The target was the universal stress protein Aq_178 from Aquifex aeolicus.

Target sequence: MKVLLVLTDAYSDCEKAITYAVNFSEKLGAELDILAVLEDVYNLERANVTFGLPFPPEIKEESKKRIERRLREVWEKLTGSTEIPGVEYRIGPLSEEVKKFVEGKGYELVVWACYPSAYLCKVIDGLNLASLIVK

Starting nanobody, numbered sequentially along its chain: EVQLLESGGGLVQPGGSLRLSCAASGFTVSDSFMSWVRQAPGKGPEWVSGISDIEGNTYYADSVKGRFTISRDNSKNTLYLQMNSLRAEDTAVYYCARLPRGPNPGGKDYRGQGTLVTVSS

This is the structural model for those sequences.
């Protein structure tokens, strides 16, 4: 069984969602993969294209570090370790990147971290997978 | 429908401060990635700062980090740029710009007519 936790740089990830994904995957004996979709980085890249401005590469790394720091904080609380699973990164709109990422990979459940419910309804409509929305 | 109106520009001495405003109508500023872009005389546009939609994460070009602060007031539907420690090279027309959220990278980008900032002795 494979479970996917989806994070983004555009919204604060909540500790509850990460905790639920970890505990739920452990109880199911499931593989847990983590995908971080960098929507804010995507928007900065669009601004670069739109206005012809250089895109500073350190912004991408700063976003990754922020996500990993948050994930590591929660992991330490849950397990006593700061060693987190590998995080896959994609740059783009959430709905498109998640849809592409899950295709052909055998995920059975997607866990969504603390997104606005109205936004998620549109994203989930495009997937043919069970979703768990943690509030 | 969608309108962006920049204000607050003017003449200021080096080392001075200004606060720019961008009054928005026809959309909610917190639903879009908002940016400040500037264009100096005879040069191409330069991205200055951005603020993400709901969470309000802020981003700055290296040339303005530590001197400029982007913010918004959702109750007034207004975007701000606080500019401190101004330098002659900050002289430009400043525009606020909207990048809509979504999968359409060719979606409409809106900006206003701009407000002139002149930094001179």
């Amino acid at each position: 069984m494979k479970v996917l936790l989806v994070l983004t740089d555009a919204y604060s990830d909540c500790e509850k969602a990460i905790t639920y994904a970890v505990n739920f995957s452990e109880k199911l004996g499931a593989e847990l993969d983590i995908l971080a979709v960098l929507e804010d980085v995507y928007n900065l890249e669009r601004a670069n294209v739109t206005f012809g401005l250089p895109f500073p590469p350190e912004i991408k790394e700063e976003s990754k570090k922020r996500i990993e720091r948050r994930l590591r904080e929660v992991w330490e609380k849950l397990t006593g370790s700061t060693e987190i699973p590998g995080v896959e990164y994609r740059i783009g709109p959430l709905s498109e990147e998640v849809k592409k990422f899950v295709e052909g990979k055998g995920y059975e459940l997607v866990v969504w971290a603390c997104y606005p419910s109205a936004y998620l309804c549109k994203v989930i409509d495009g997937l043919n997978l069970a979703s768990l929305i943690v509030k | 429908e969608v309108q962006l109106l920049e204000s607050g520009g003017g003449l200021v001495q080096p080392g001075g401060s200004l606060r720019l405003s961008c009054a928005a109508s026809g959309f909610t500023v917190s639903d879009s990635f908002m940016s400040w872009v500037r264009q100096a005389p005879g040069k191409g546009p330069e991205w200055v700062s951005g603020i993400s939609d709901i969470e309000g994460n802020t981003y700055y070009a290296d040339s303005v980090k530590g001197r400029f602060t982007i913010s918004r007031d959702n109750s007034k539907n207004t975007l701000y740029l606080q500019m401190n420690s101004l330098r002659a090279e900050d002289t430009a027309v400043y525009y606020c710009a909207r990048l809509p959220r979504g999968p359409n990278p060719g979606g409409k980008d809106y900006r206003g007519q701009g407000t002139l900032v002149t930094v001179s002795s």

All structures and outcomes described here were computed rather than measured, and real binding may differ.

The first candidate carried R101T, trading a long, positively charged arginine in the binder's CDR3 loop for a short, polar threonine. The starting design could not be placed reliably on the target, so Arg101 had no known partners. Predicted affinity stayed about the same. The placement remained uncertain with threonine, and the edit was dropped.

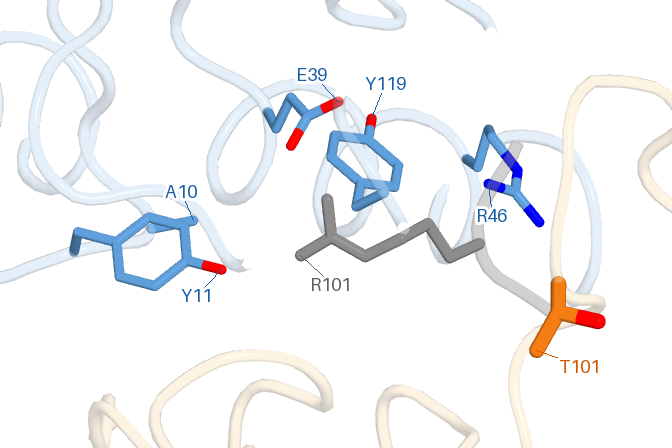
Close-up of R101T, with the old side chain in gray, the new one in orange and target residues, including Tyr11, Arg46 and Tyr119, in blue. In every panel, a dashed line is a polar contact in that particular model; the discussion ignores those that don't recur across predictions.

In CDR1, F33E put a negative charge in place of the binder's aromatic Phe33, whose contacts were likewise unknown. This candidate came out level with the start in the prediction. Even so sharp a change in chemistry produced no clear binding mode.

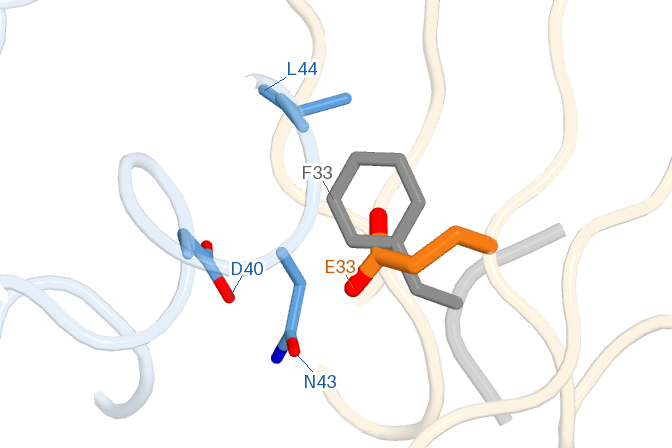
F33E is shown with target residues Asp40, Asn43 and Leu44.

Y59V replaced the binder's Tyr59, a CDR2 residue with no established partners, with a small, branched valine. The candidate was predicted to bind about as tightly as the start, and its position on the target stayed unresolved.

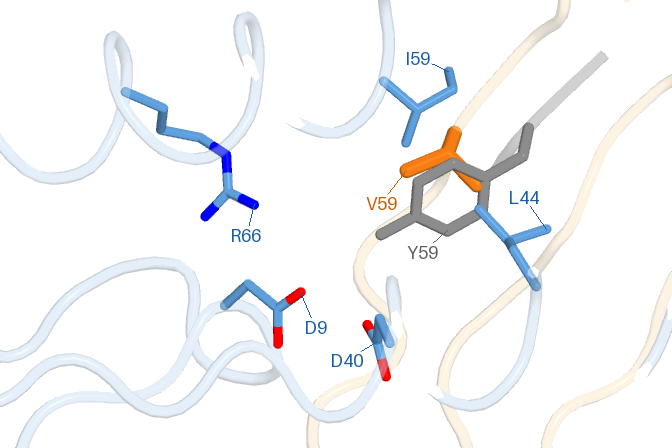
Y59V is shown with target residues including Asp9, Asp40 and Ile59.

G102A added a methyl group to the binder's Gly102 in CDR3, where no contacts could be assigned. Predicted affinity hardly moved. Alanine restricts the backbone more than glycine does, but any stiffening did not settle the nanobody on a site.

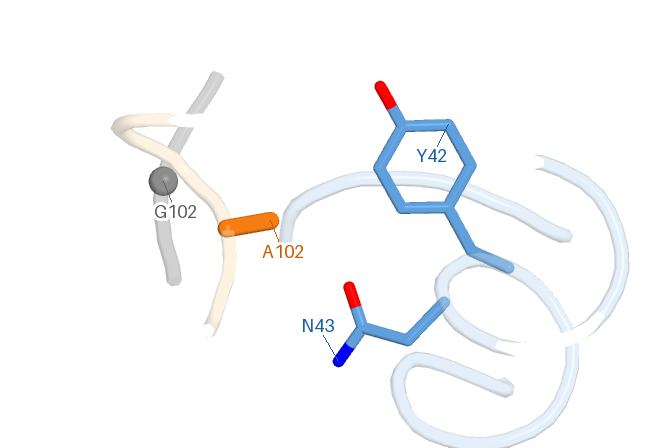
G102A is shown with target residues Tyr42 and Asn43.

E55L exchanged the binder's acidic Glu55 in CDR2, whose partners were undefined, for a hydrophobic leucine of similar bulk. The candidate came out about even in the prediction. Its placement was still doubtful, suggesting that removing this charge was not enough.

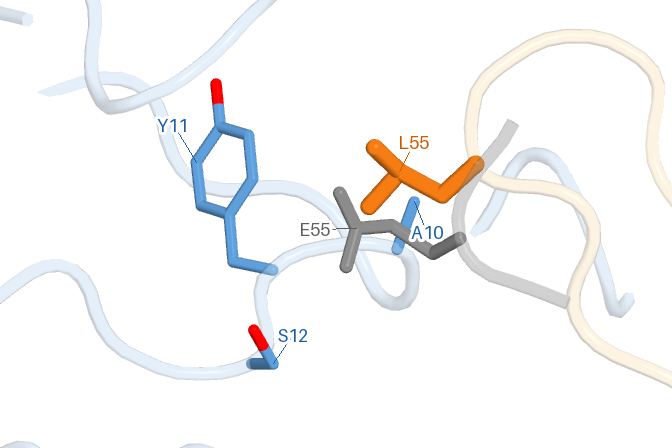
E55L is shown with target residues Ala10, Tyr11 and Ser12.

With G107W, the binder's Gly107 in CDR3, also without known contacts, became a bulky tryptophan. Predicted affinity was essentially unchanged, and the large ring found no dependable partner.

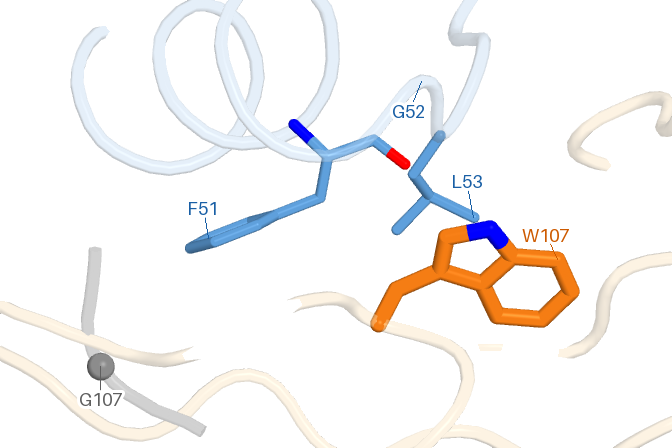
G107W is shown with target residues Phe51, Gly52 and Leu53, with the old binder overlaid on the new pose.

P105A removed the rigid ring of the binder's Pro105, which had no defined contacts from its place in CDR3. The prediction put this candidate level with the start. The new alanine grazed the target's Phe51, probably too lightly to matter.

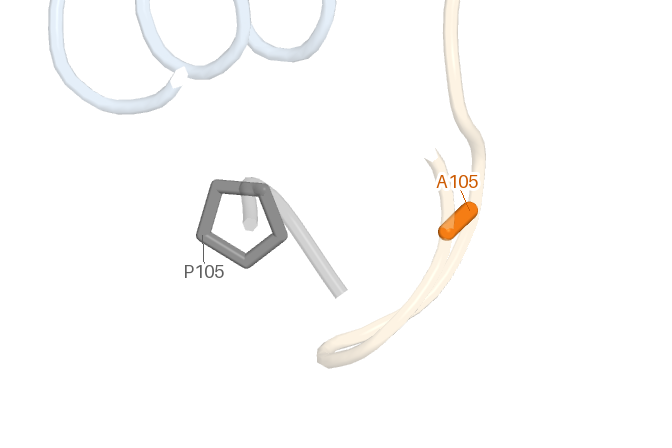
P105A is shown with the old binder overlaid on the new pose and no target residue near enough to draw.

G102I gave the binder's Gly102, still without assigned partners, a branched hydrophobic side chain. Predicted affinity held steady. Like alanine at this position, isoleucine left the binding mode undetermined.

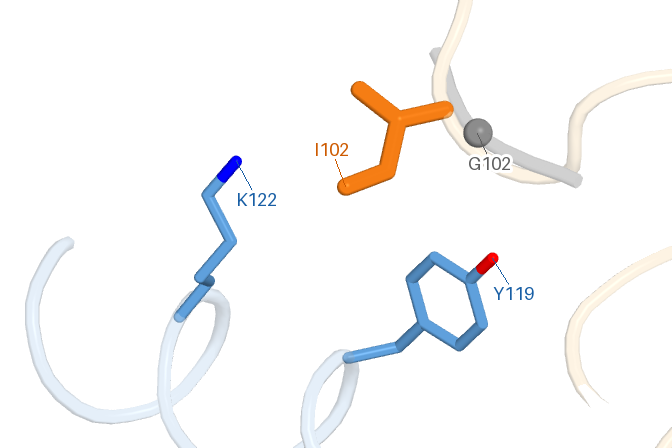
G102I is shown with target residues Tyr119 and Lys122.

P105D swapped the binder's Pro105, whose surroundings were uncertain, for an acidic aspartate. The candidate came out neither ahead nor behind in the prediction, and no trustworthy contacts emerged.

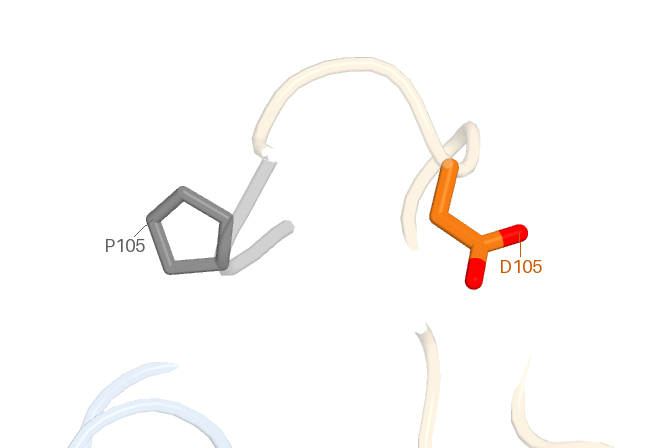
P105D is shown with the old binder superimposed on the new pose and no target residue within drawing range.

I54V trimmed one carbon from the binder's Ile54, a CDR2 residue with no known partner. This conservative edit left predicted affinity much as it was, and the nanobody's position remained unclear.

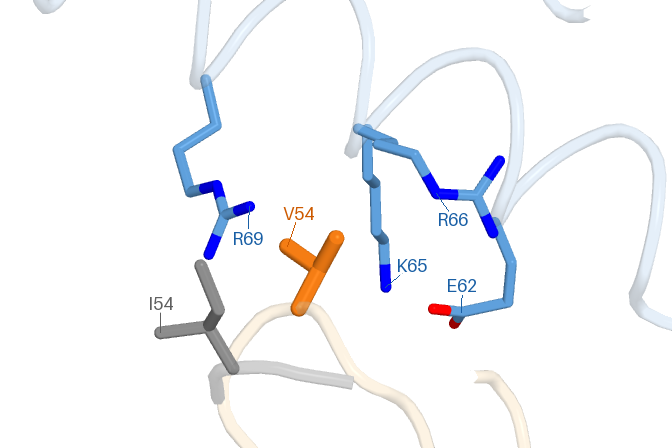
I54V is shown with target residues Glu62, Lys65, Arg66 and Arg69, with the old binder overlaid on the new pose.

The next candidate combined F33H, Y59L and P105Y, one edit in each binding loop, at residues whose contacts were unresolved. It was predicted to bind more weakly than the start. With no reliable placement, contacts could not explain the loss, and no single edit could be blamed.

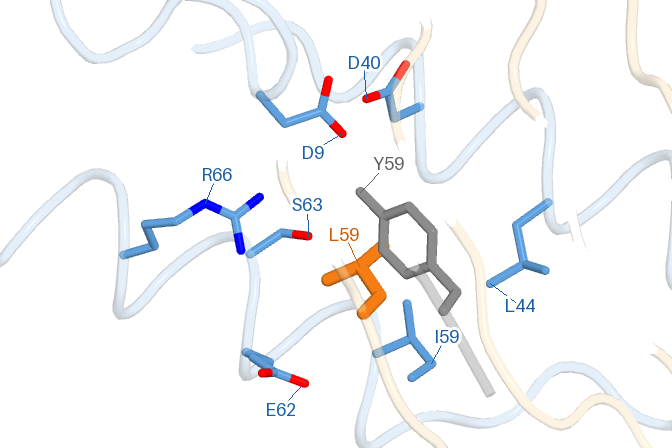
Y59L is shown with target residues including Asp40, Leu44 and Ile59.

S52H and I54M in CDR2 came together with R101L in CDR3, again replacing binder residues without defined partners. Predicted affinity probably decreased. The pose was too uncertain to suggest why, and these edits were also discarded.

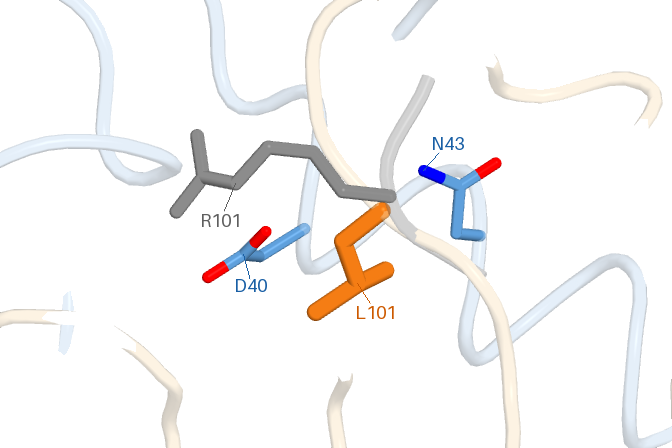
R101L is shown with target residues Asp40 and Asn43, with the old binder overlaid on the new pose.

A97W placed a tryptophan at the base of CDR3, where the binder's Ala97 had no established contacts. The candidate roughly matched the start in the prediction. The extra bulk did not give it a settled position.

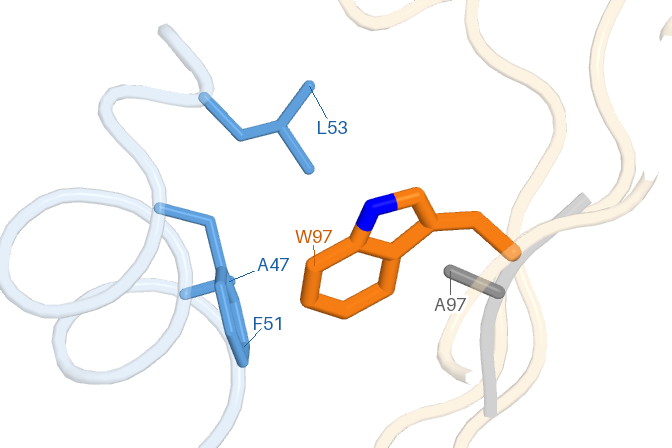
A97W is shown with target residues Ala47, Phe51 and Leu53.

Y59H substituted a smaller polar ring for the binder's Tyr59, whose partners were still unknown. Predicted affinity showed no real change. The histidine hydrogen-bonded to the target's Asp40 and rested against its Ile59, but tyrosine can make similar interactions, so perhaps little was gained. The start remained the best design so far.

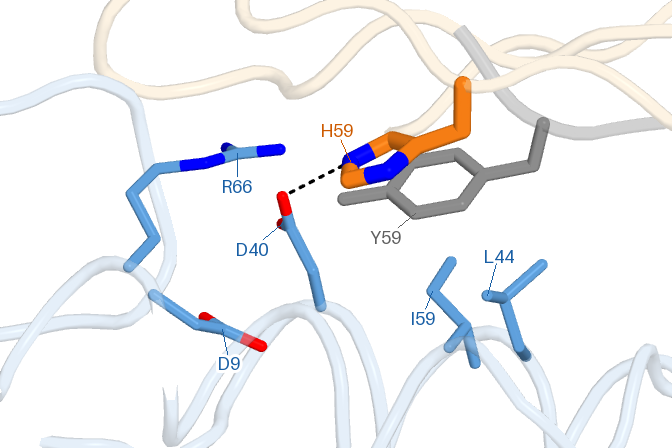
Y59H is shown with target residues including Asp40 and Ile59.

E55G removed the side chain of the binder's Glu55, for which no contacts had been resolved. This candidate came out far ahead in the prediction and became the best design so far. The backbone of Gly55 formed a hydrogen bond with the backbone of the target's Ala10. Since leucine had also removed the charge without benefit, the likely explanation was glycine's small size or flexibility, which could let CDR2 approach the target loop closely enough for the main chains to meet.

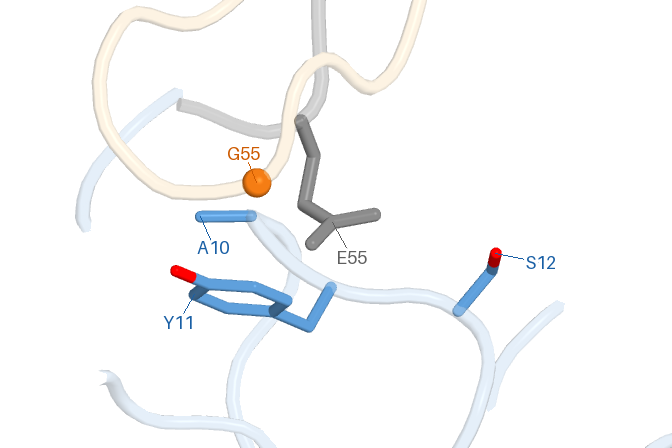
E55G is shown with target residues Ala10, Tyr11 and Ser12.

On top of E55G came F33L, L99I and R101T. In the best design so far, the binder's Phe33 lay against the target's Asp40 and Leu44, while in CDR3 Leu99 touched target Ala47 and Arg101 touched target Tyr119. Predicted affinity increased, and all three edits were carried forward. The binder's Leu33 and Ile99 kept their predecessors' partners and added the target's Asn43, while Thr101 met that same asparagine instead of Tyr119. These compact, branched side chains may have fitted the target helix more snugly. None could be credited alone, since R101T had been tried singly only in the starting design, where it made no difference.

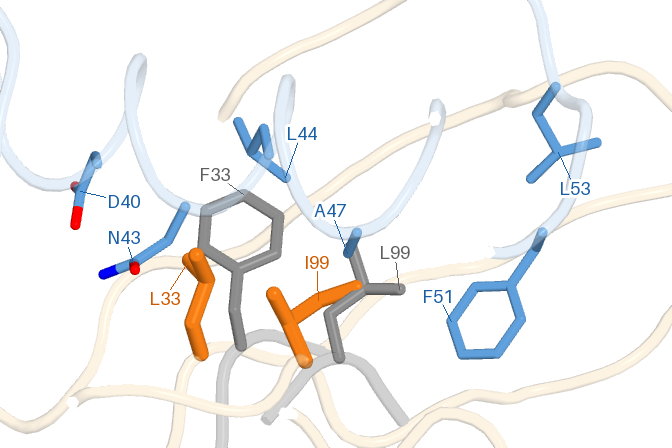
L99I and F33L are shown with target residues including Asp40, Asn43, Leu44 and Ala47.

I54F, G55S and N104D were then added together. Beforehand, the binder's Ile54 leaned on the target's Pro116, its Gly55 now only brushed target Ala10 and Tyr11, and its Asn104 in CDR3 had no consistent partner. The candidate came out level with the best design so far in the prediction and was not kept. The new phenylalanine reached target Tyr11 as well as Pro116, the serine hydrogen-bonded to the target's Ala10 backbone and touched Tyr11, and the aspartate skimmed target Arg46. However, the binder's framework residues Val37 and Trp47 lost their respective contacts with target Leu53 and Phe55. Gains in CDR2 may therefore have been offset by losses elsewhere.

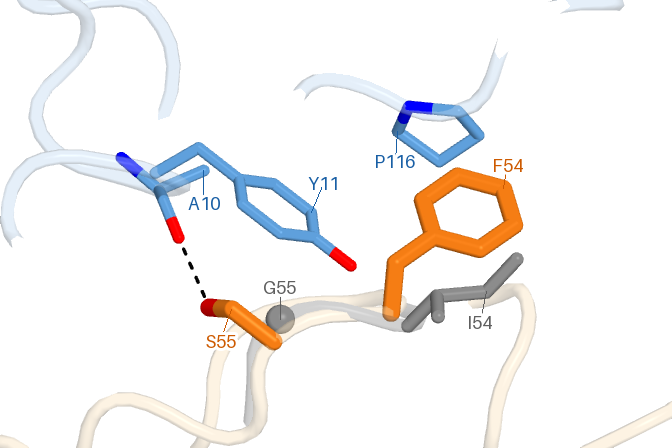
I54F and G55S are shown with target residues Ala10, Tyr11 and Pro116.

N57M replaced the binder's Asn57 in CDR2, which had hydrogen-bonded to the backbone of the target's Asp9 and lain against its Ser12 and Arg66. The candidate was predicted to bind slightly more tightly than the best design so far, and the edit was kept. Methionine gave up the hydrogen bond but retained the other contacts and extended over target Ala10 and Tyr11. Its flexible, nonpolar chain probably covered just enough extra surface to outweigh the lost bond.

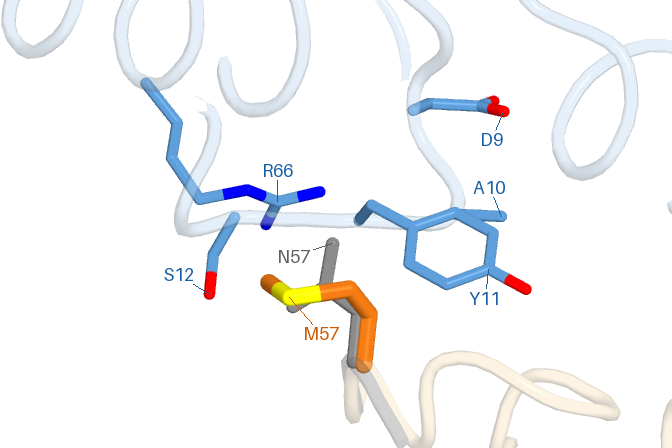
N57M is shown with target residues Asp9, Ala10, Tyr11, Ser12 and Arg66.

The best design overall carried F33L, E55G, N57M, L99I and R101T. It came out far ahead of the start in the prediction, with an interface modelled at moderate confidence.

Final sequence: EVQLLESGGGLVQPGGSLRLSCAASGFTVSDSLMSWVRQAPGKGPEWVSGISDIGGMTYYADSVKGRFTISRDNSKNTLYLQMNSLRAEDTAVYYCARIPTGPNPGGKDYRGQGTLVTVSS

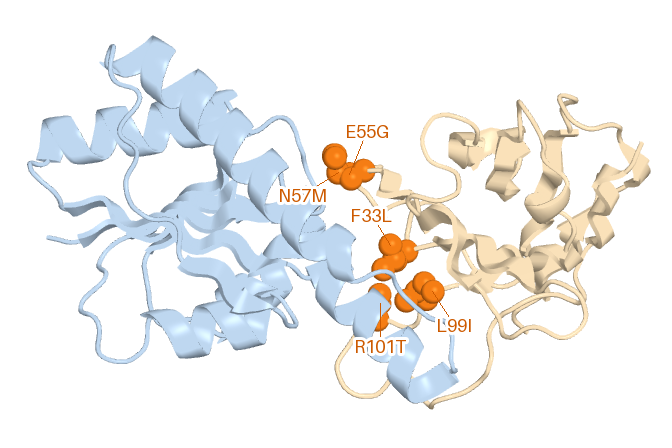
The whole final complex is shown with the target in pale blue, the binder in pale orange and the side chains that differ from the start as orange spheres.

Against this target, the predictions favored above all a small residue at binder position 55, beside the target loop from Asp9 to Ser12. Glycine gave the large gain, and serine appeared tolerated among other edits. Nearby, they favored hydrophobic cover, with binder Met57 on that loop and Ile54 on target Pro116. Hydroxyl-bearing residues supplied polar anchors: binder Ser52 and Tyr59 hydrogen-bonded to target Asp40, and the tyrosine also bonded to the target's Asp9 backbone.

Along the target helix from Asp40 to Ala47, the predictions favored the binder's branched Leu33, Ile99 and Thr101 as a group, while the CDR3 backbone at Pro100, Gly102 and Pro103 hydrogen-bonded to target Arg46. The framework took part too, with binder Pro45 on target Pro54 and the aromatic Trp47 across the target's hydrophobic Pro54, Phe55, Pro56 and Ile59. Binder Lys65 formed a salt bridge with target Glu62, whereas binder Asp62 sat close to the like charges of target Glu58 and Glu62, a possible but untested liability. The predictions argued against a side chain as large as glutamate or leucine at binder position 55, and showed no benefit from extra loop contacts when framework packing was lost alongside them.